The target is a DUF4258 domain-containing protein, or possibly one domain of it. The site considered here combines several strands, their neighbouring loops and a helical stretch, and presents both charged and hydrophobic side chains to a nanobody. All structures and binding effects described are computed predictions, not measurements.

The target sequence is: MSDLLPFPLSKKKALEIIRELSIGSERVFYSKHARSRMIEREITMPDVMECLRRGQVTDGPYQAPGGDWRFTISWFRAGSPLQIVGAIDVDEDGKYLVIVTTMQRER

The starting nanobody is: EVQLVESGGGLVQPGGSLRLSCAASGRTDNVHRMGWYRQAPGKGRELVAGIYVRPNQPGYADSVKGRFTISRDNAKNTLYLQMNSLRPEDTAVYYCAFVIIDRSDNEVEKYVYWGQGTLVTVSS

Modelled complex:
């Protein structure tokens, strides 16, 4: 655990990892729940990527029961904040992101 | 799908040792990570030690490094936690967890299976 990711994981370090992993899209994965919420709210994959690349961490990181690090990142979209709940985890190929859910208030 | 049963908890004096076991049954062929977690009264559950199946590397929380050792026996589907030099702050319910990840294209689903927990009390 600590040998692959810092323990504990700071907000500053988490954002660095998020920025690194969002340069491309091949290390960003989506839960089925996140994809459903994106369809429901008409949030596109480019919207998610812009939030990862430009947003600010507004909650977390907290270590989830599965060992991954959960965070919320927020960026302005269509007149209101888009919020993404994501997770940082590792596999044999390195670090990756999972988009756990998306939220956007209508205003 | 996966059932986990912990054993080996108990009452021990400071400086003592315990060995926890976690026997896994069911479908264990797609395990991403295994770990030991603990939860002290009034606190959240925290990761104590974990091991990735690939590259098969253990990791430890700073508070237990040098005192605890995680290991596994693949043939028996059993995860172990050797706890040495125990301290009162190690008192908690200890849980084992197996993490299974299903991945397809750009989608991922993560499943965490937990045991029932085993109580470790370190008290003089």
């Amino acid at each position: 655990m600590s040998d692959l990711l810092p323990f504990p994981l700071s907000k500053k370090k988490a954002l660095e990892i998020i920025r690194e992993l969002s340069i491309g899209s091949e290390r960003v994965f989506y839960s089925k729940h996140a994809r459903s919420r994106m369809i429901e709210r008409e949030i596109t994959m480019p919207d998610v990527m812009e939030c990862l690349r430009r947003g600010q961490v507004t909650d977390g990181p907290y270590q989830a029961p599965g060992g991954d690090w959960r965070f919320t990142i927020s960026w302005f979209r269509a007149g209101s904040p888009l919020q993404i709940v994501g997770a940082i985890d590792v596999d044999e190929d390195g670090k990756y992101l999972v988009i756990v859910t998306t939220m956007q208030r209508e205003r | 799908e996966v059932q986990l049963v912990e054993s080996g908890g108990g009452l021990v004096q400071p400086g003592g040792s315990l060995r926890l076991s976690c026997a896994a049954s069911g479908r264990t062929d797609n395990v991403h990570r295994m770990g030991w977690y603990r939860q002290a009264p009034g606190k959240g559950r925290e990761l104590v030690a974990g091991i990735y199946v690939r590259p098969n590397q253990p990791g430890y929380a700073d508070s237990v490094k040098g005192r605890f050792t995680i290991s596994r026996d693949n043939a028996k589907n059993t995860l172990y936690l050797q706890m040495n030099s125990l301290r009162p702050e190690d008192t908690a319910v200890y849980y084992c967890a197996f993490v299974i990840i299903d991945r397809s294209d750009n989608e991922v689903e993560k499943y965490v299976y937990w045991g029932q927990g085993t109580l470790v009390t370190v008290s003089s």

Residues are numbered sequentially along each chain, not by an antibody scheme. Each variant is compared with the parent, the best design up to that point, and every replacement is in the binder.

The first variant has glutamine in place of Arg33 and glycine in place of Ile101, and predicted binding worsens sharply. In the parent, Arg33 in CDR1 forms a salt bridge with target Asp89 and a hydrogen bond to the backbone of Gly66, while Ile101 in CDR3 only grazes the target. The variant cannot be placed reliably. Losing the charge is a plausible cause, although glycine may also loosen CDR3.

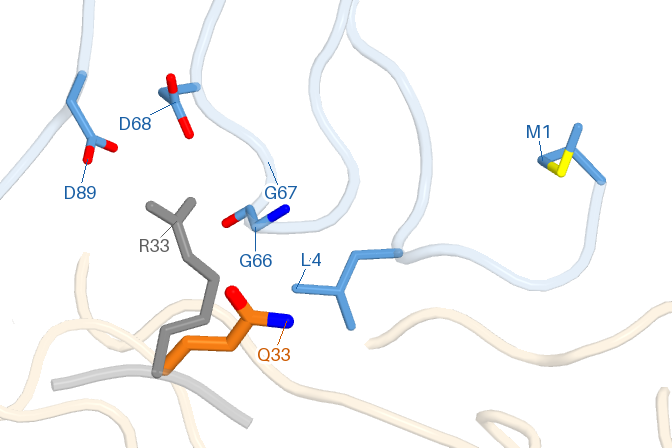
Glutamine in place of Arg33 near target Gly66 and Asp89, with the old side chain gray, the new one orange and target residues blue. Each close-up shows one of several predicted models, with close polar atoms joined by dashes; the text follows the consensus of the predictions, so the two can differ.

Lysine in place of Pro58, with leucine in place of Gly59, appears to make little difference to predicted binding. Neither CDR2 position holds a steady contact before or after, and the parent stays.

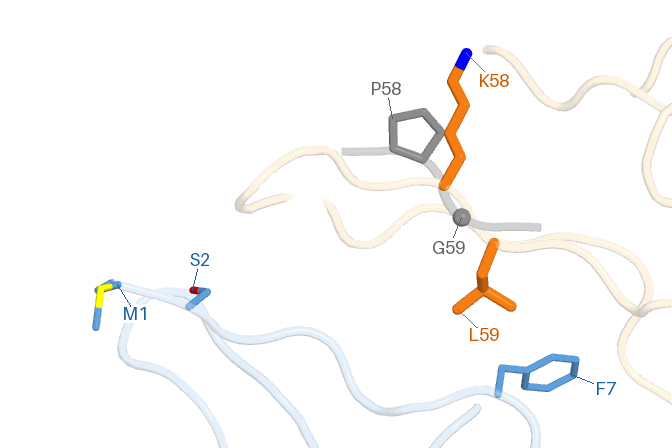
Lysine in place of Pro58 and leucine in place of Gly59, with target Met1, Ser2 and Phe7.

With glutamate in place of Arg33 and glutamine in place of Glu109, the binder is predicted to be far looser than the parent. No dependable binding arrangement emerges. Glutamate would bring a negative charge toward target Asp89, while glutamine removes one beside target Lys32, against which Glu109 in CDR3 rests. Either could contribute.

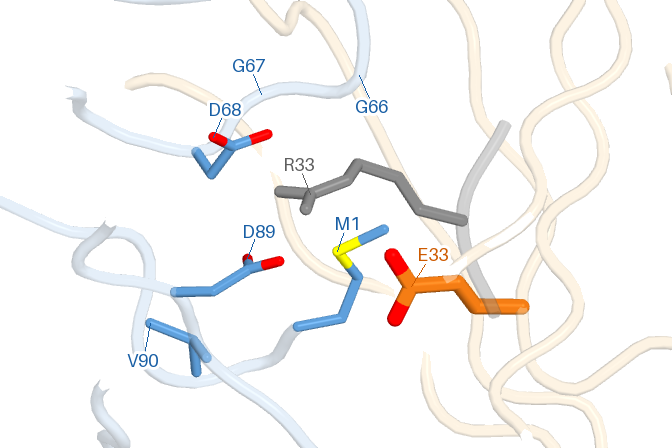
Glutamate in place of Arg33, with target Gly66, Asp68 and Asp89.

When aspartate is introduced in place of Glu109, predicted binding improves. The shorter acid still packs against target Lys32 and hydrogen-bonds to its backbone, and now also touches Ser31. A closer fit with the same charge may outweigh the packing lost elsewhere, between binder Tyr52 and target Leu4 and between binder Glu107 and target Arg35. This variant becomes the parent.

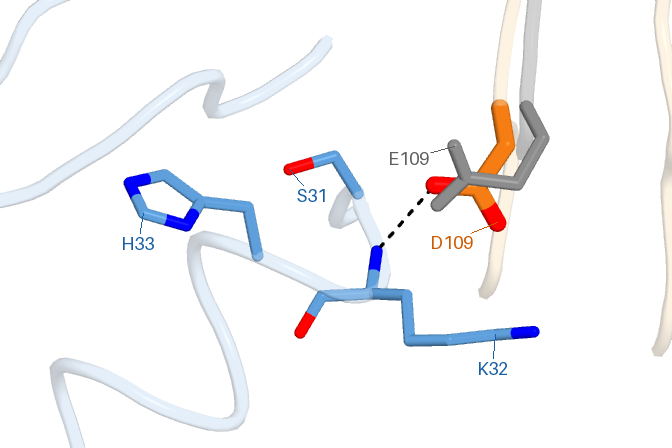
Aspartate in place of Glu109, with target Ser31, Lys32 and His33.

With proline in place of Asp109 and leucine in place of Lys110, the interface is expected to become much weaker. The model finds no convincing placement. Proline cannot reproduce the acid's side-chain hydrogen bonding and constrains CDR3, and leucine cannot keep the salt bridge from Lys110 to target Asp89. Their effects are not separable.

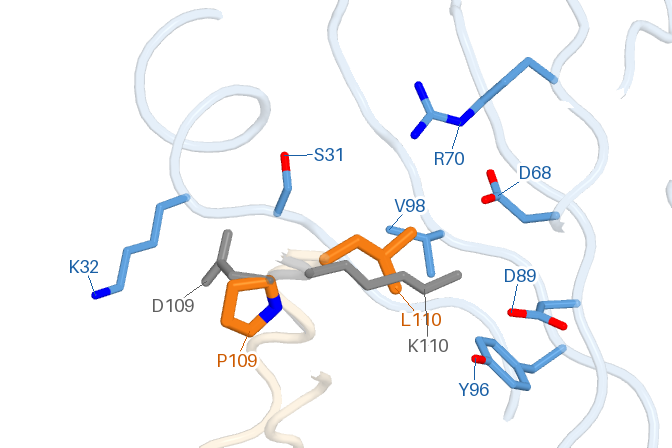
Proline in place of Asp109 and leucine in place of Lys110, with target Lys32, Asp68 and Asp89.

The next variant has arginine in place of Gly50 and glutamate in place of Asp109, and computed binding worsens. Arg50 in CDR2 finds no stable partner. Glu109 gives up target Ser31 while the earlier packing on Leu4 and Arg35 returns. This fits the preference for aspartate, though the arginine may add its own cost.

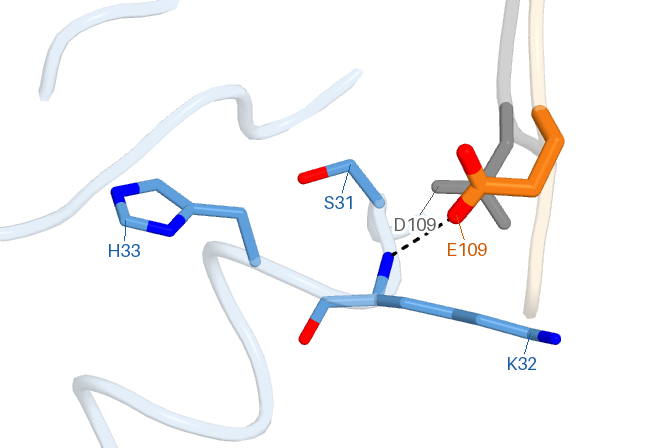
Glutamate in place of Asp109, with target Ser31, Lys32 and His33.

Leucine in place of Pro55, with isoleucine in place of Glu107, amounts to a predicted gain. Leu55 gives CDR2 a new contact, with target Glu92. In CDR3, Ile107 trades a salt bridge with target Arg35 for packing across Tyr30, Lys32 and Arg35, whose ring and long carbon chains can accommodate a nonpolar neighbour. Either replacement may be responsible, and both pass into the new parent.

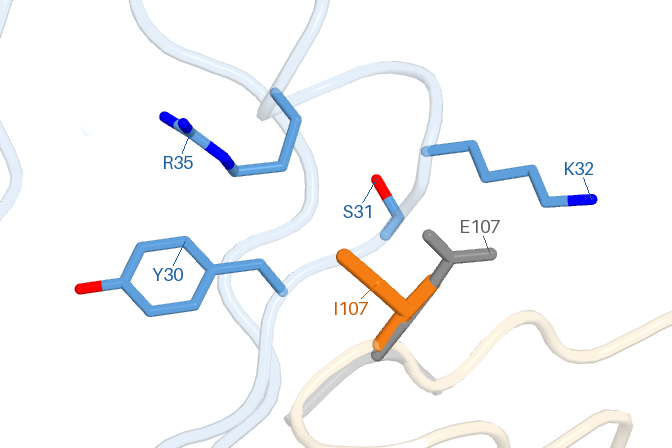
Isoleucine in place of Glu107, with target Tyr30, Lys32 and Arg35.

With isoleucine in place of Gly59 and asparagine in place of Asp109, the binder is predicted to be looser. Ile59 makes no lasting contact. Asn109 keeps the hydrogen bond to the backbone of target Lys32, but both it and Ile107 stop packing on that residue, and binder Tyr52 loses a hydrogen bond to target Asp89. The negative charge may help hold the loop near the lysine, although this pair cannot establish that.

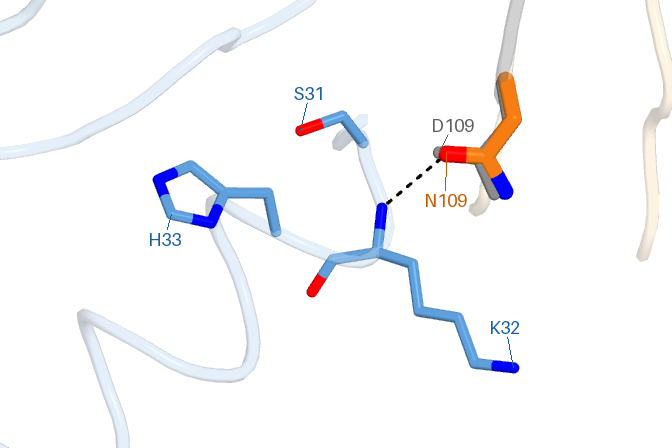
Asparagine in place of Asp109, with target Ser31, Lys32 and His33.

When lysine alone is introduced in place of Gly59, predicted binding declines. Glycine just brushes target Met1 and Leu5, whereas lysine packs on Phe7, and binder Lys110 stops packing on target Asp89. These contacts do not clearly explain the decline. Size alone seems insufficient, since leucine is tolerated in the earlier pairing with Lys58.

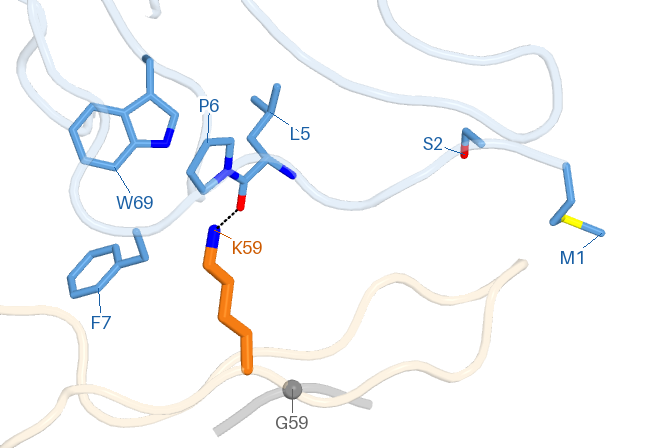
Lysine in place of Gly59, with target Met1, Leu5 and Phe7.

With tyrosine in place of Asn106, the interface is expected to be neither stronger nor weaker. This CDR3 position keeps its backbone hydrogen bond with target Tyr30, and the ring adds packing on Tyr30, Arg35 and Met45. Binder Ile107 meanwhile loses target Arg35, so the neighbours may be competing for one surface. Asparagine is retained.

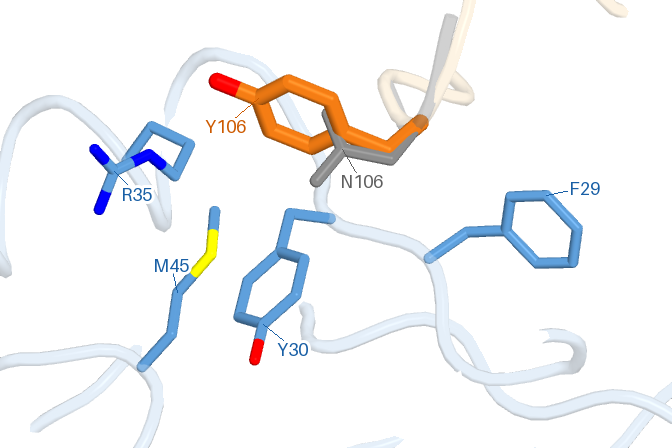
Tyrosine in place of Asn106, with target Tyr30, Arg35 and Met45.

Another variant carries tyrosine in place of Gly59 and phenylalanine in place of Val99, and predicted binding worsens greatly. No reliable complex is obtained. Val99, at the base of CDR3, lies against target Gly66, where a ring might crowd the backbone, but Tyr59 could also be at fault.

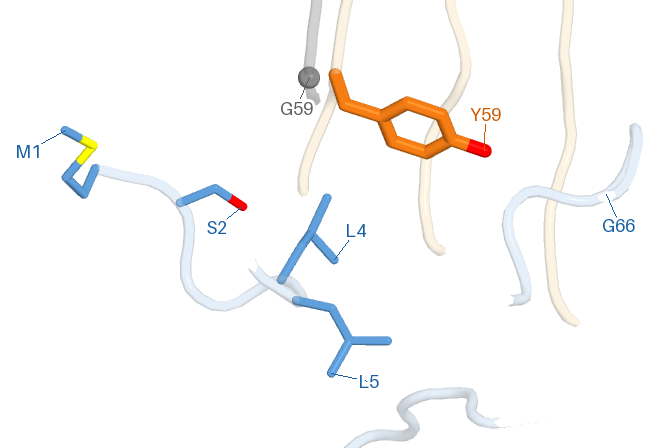
Tyrosine in place of Gly59, with target Met1, Leu5 and Gly66.

Lysine in place of Arg33, with phenylalanine in place of Ile107, represents a large predicted loss. Lys33 keeps the hydrogen bond to target Gly66 and forms a salt bridge with Asp89, but lacks the packing that arginine makes on Met1 and Gly67 in this parent. Phe107 retains target Tyr30 and Arg35 but loses Lys32. Shape may matter as well as charge, though these modest changes do not fully explain so large a drop.

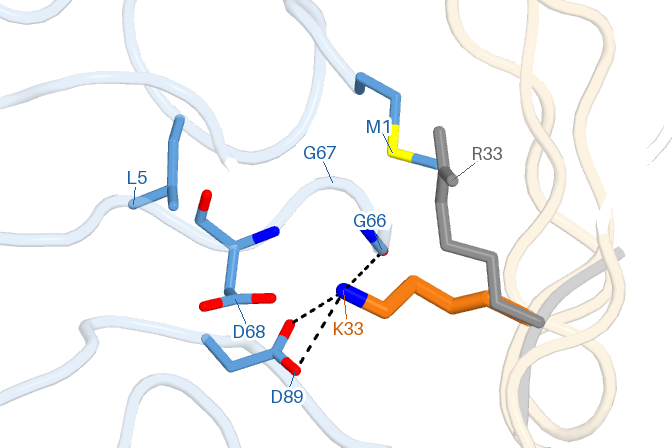
Lysine in place of Arg33, with target Met1, Gly66, Gly67 and Asp89.

With threonine in place of Arg54 and valine in place of Arg103, the binder is predicted to be looser than the parent. Thr54 in CDR2 still packs on target Glu92 and adds a hydrogen bond to it. Val103 in CDR3 loses both the packing on target Phe29 and the salt bridge with Asp91, which suggests that the arginine is useful despite the like charge of target Arg27 nearby.

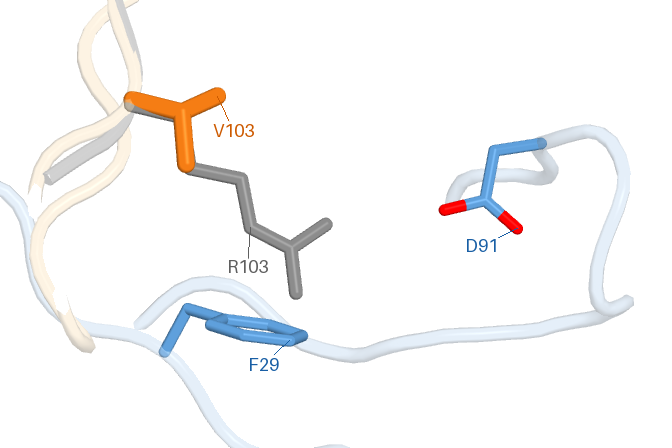
Valine in place of Arg103, with target Phe29 and Asp91.

When tyrosine is introduced in place of Ile107 and phenylalanine in place of Val108, predicted binding declines. Phe108 extends the valine's packing on target Phe29 and Val98 to Tyr96. However, Tyr107 loses target Tyr30, and binder Asn106 loses its backbone hydrogen bond with the same residue. Adjacent rings may be too bulky for CDR3 to lie closely along this strand.

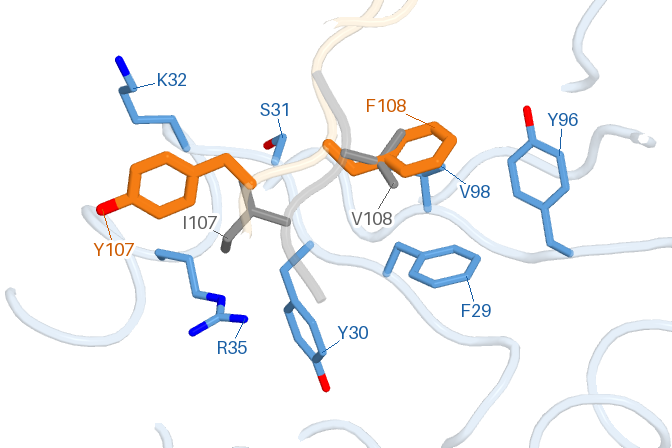
Tyrosine in place of Ile107 and phenylalanine in place of Val108, with target Phe29, Tyr30, Tyr96 and Val98.

With asparagine in place of Val99 and phenylalanine in place of Arg103, the interface is expected to become far weaker. The binder's position is left uncertain. Asparagine puts a polar group where valine rests on target Gly66, and phenylalanine cannot pair with target Asp91, so both are plausible causes.

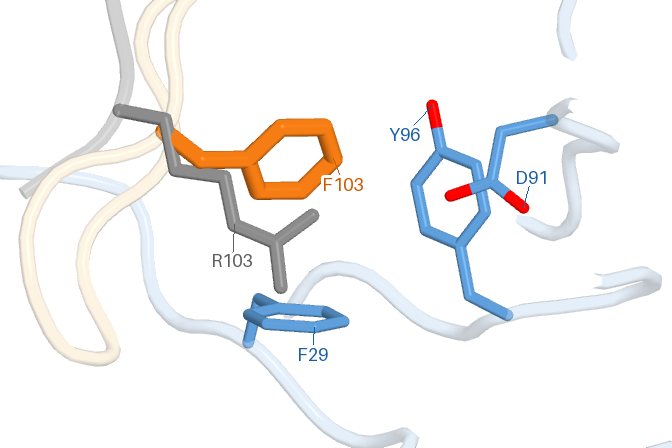
Phenylalanine in place of Arg103, with target Phe29, Asp91 and Tyr96.

A further variant has methionine in place of Arg54 and histidine in place of Gly59, and computed binding worsens. Met54 still packs on target Glu92 but offers it no complementary charge, and His59 only skims Phe7. At target Asp89, binder Arg33 regains its salt bridge while Tyr52 loses its hydrogen bond. These mixed changes point to no single cause.

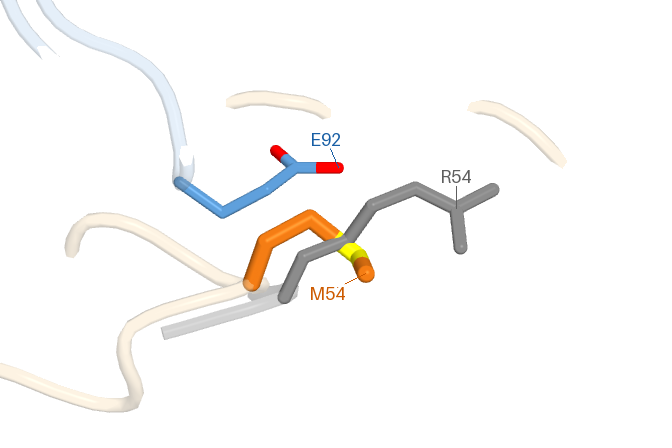
Methionine in place of Arg54, with target Glu92.

Leucine in place of both Val108 and Val112 amounts to a predicted gain. Leu108 reaches target Tyr96 as well as Phe29 and Val98, and the backbone hydrogen bonds from binder positions 106 and 108 to target Tyr30 both survive. Leu112, also in CDR3, packs on target Pro65, whereas valine only grazes Gly66. Modest enlargement seems to fill these surfaces, though neither replacement is tested alone. Binder Ile107 loses target Tyr30, and Lys110 loses its packing on Asp89, as it does in several weaker variants, so that loss is evidently not decisive. Both leucines are kept.

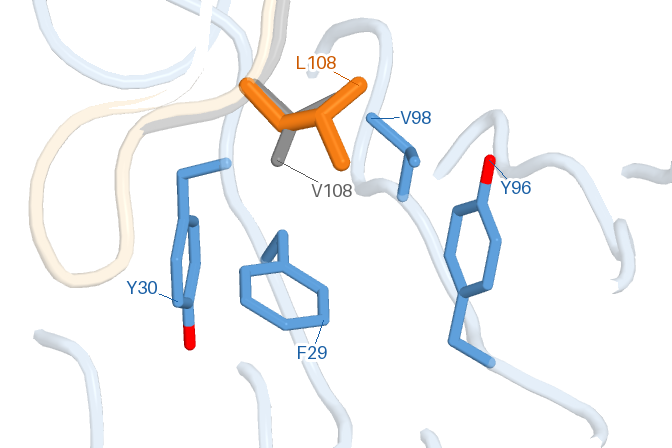
Leucine in place of Val108, with target Phe29, Tyr30, Tyr96 and Val98.

This variant is the best overall, carrying Leu55, Ile107, Leu108, Asp109 and Leu112. It is predicted to bind far better than the starting nanobody, although confidence in its modelled interface is only moderate.

Its sequence is: EVQLVESGGGLVQPGGSLRLSCAASGRTDNVHRMGWYRQAPGKGRELVAGIYVRLNQPGYADSVKGRFTISRDNAKNTLYLQMNSLRPEDTAVYYCAFVIIDRSDNILDKYLYWGQGTLVTVSS

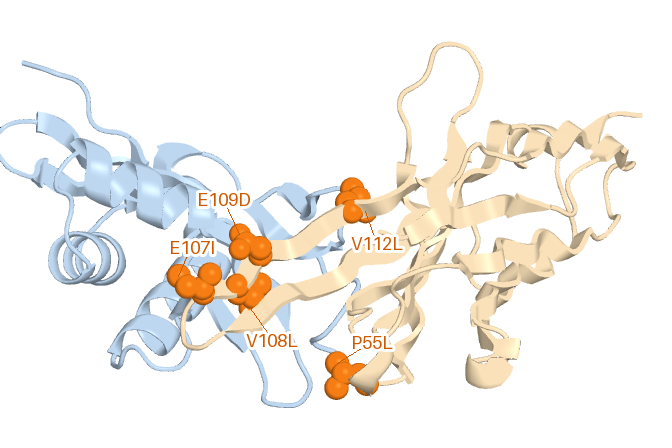
The final complex, with the target pale blue, the binder pale orange and side chains that differ from the start as orange spheres.

The predictions favor a CDR3 whose backbone pairs with target Tyr30 through binder positions 106 and 108, surrounded by medium-sized aliphatic side chains. Position 107 lies over target Lys32 and Arg35, position 108 over Phe29, Tyr96 and Val98, and position 112 on Pro65, alongside framework residues Tyr37 and Trp114. In CDR2, Leu55 covers target Leu4, Asp91 and Glu92. The clearest single preference is for aspartate over glutamate at binder position 109, beside target Lys32.

The predictions also favor keeping the binder's Arg33 near target Gly66, Val99 against that glycine, Arg54 by Glu92, Arg103 on Phe29 and Lys110 paired with Asp89, although all of this evidence comes from combined replacements. They argue against lysine at binder position 59 and, less directly, against aromatic rings at 99, 107 and 108 or removal of the charge at 109. Added contacts appear most useful when they leave the backbone pairing and neighbouring side chains largely undisturbed.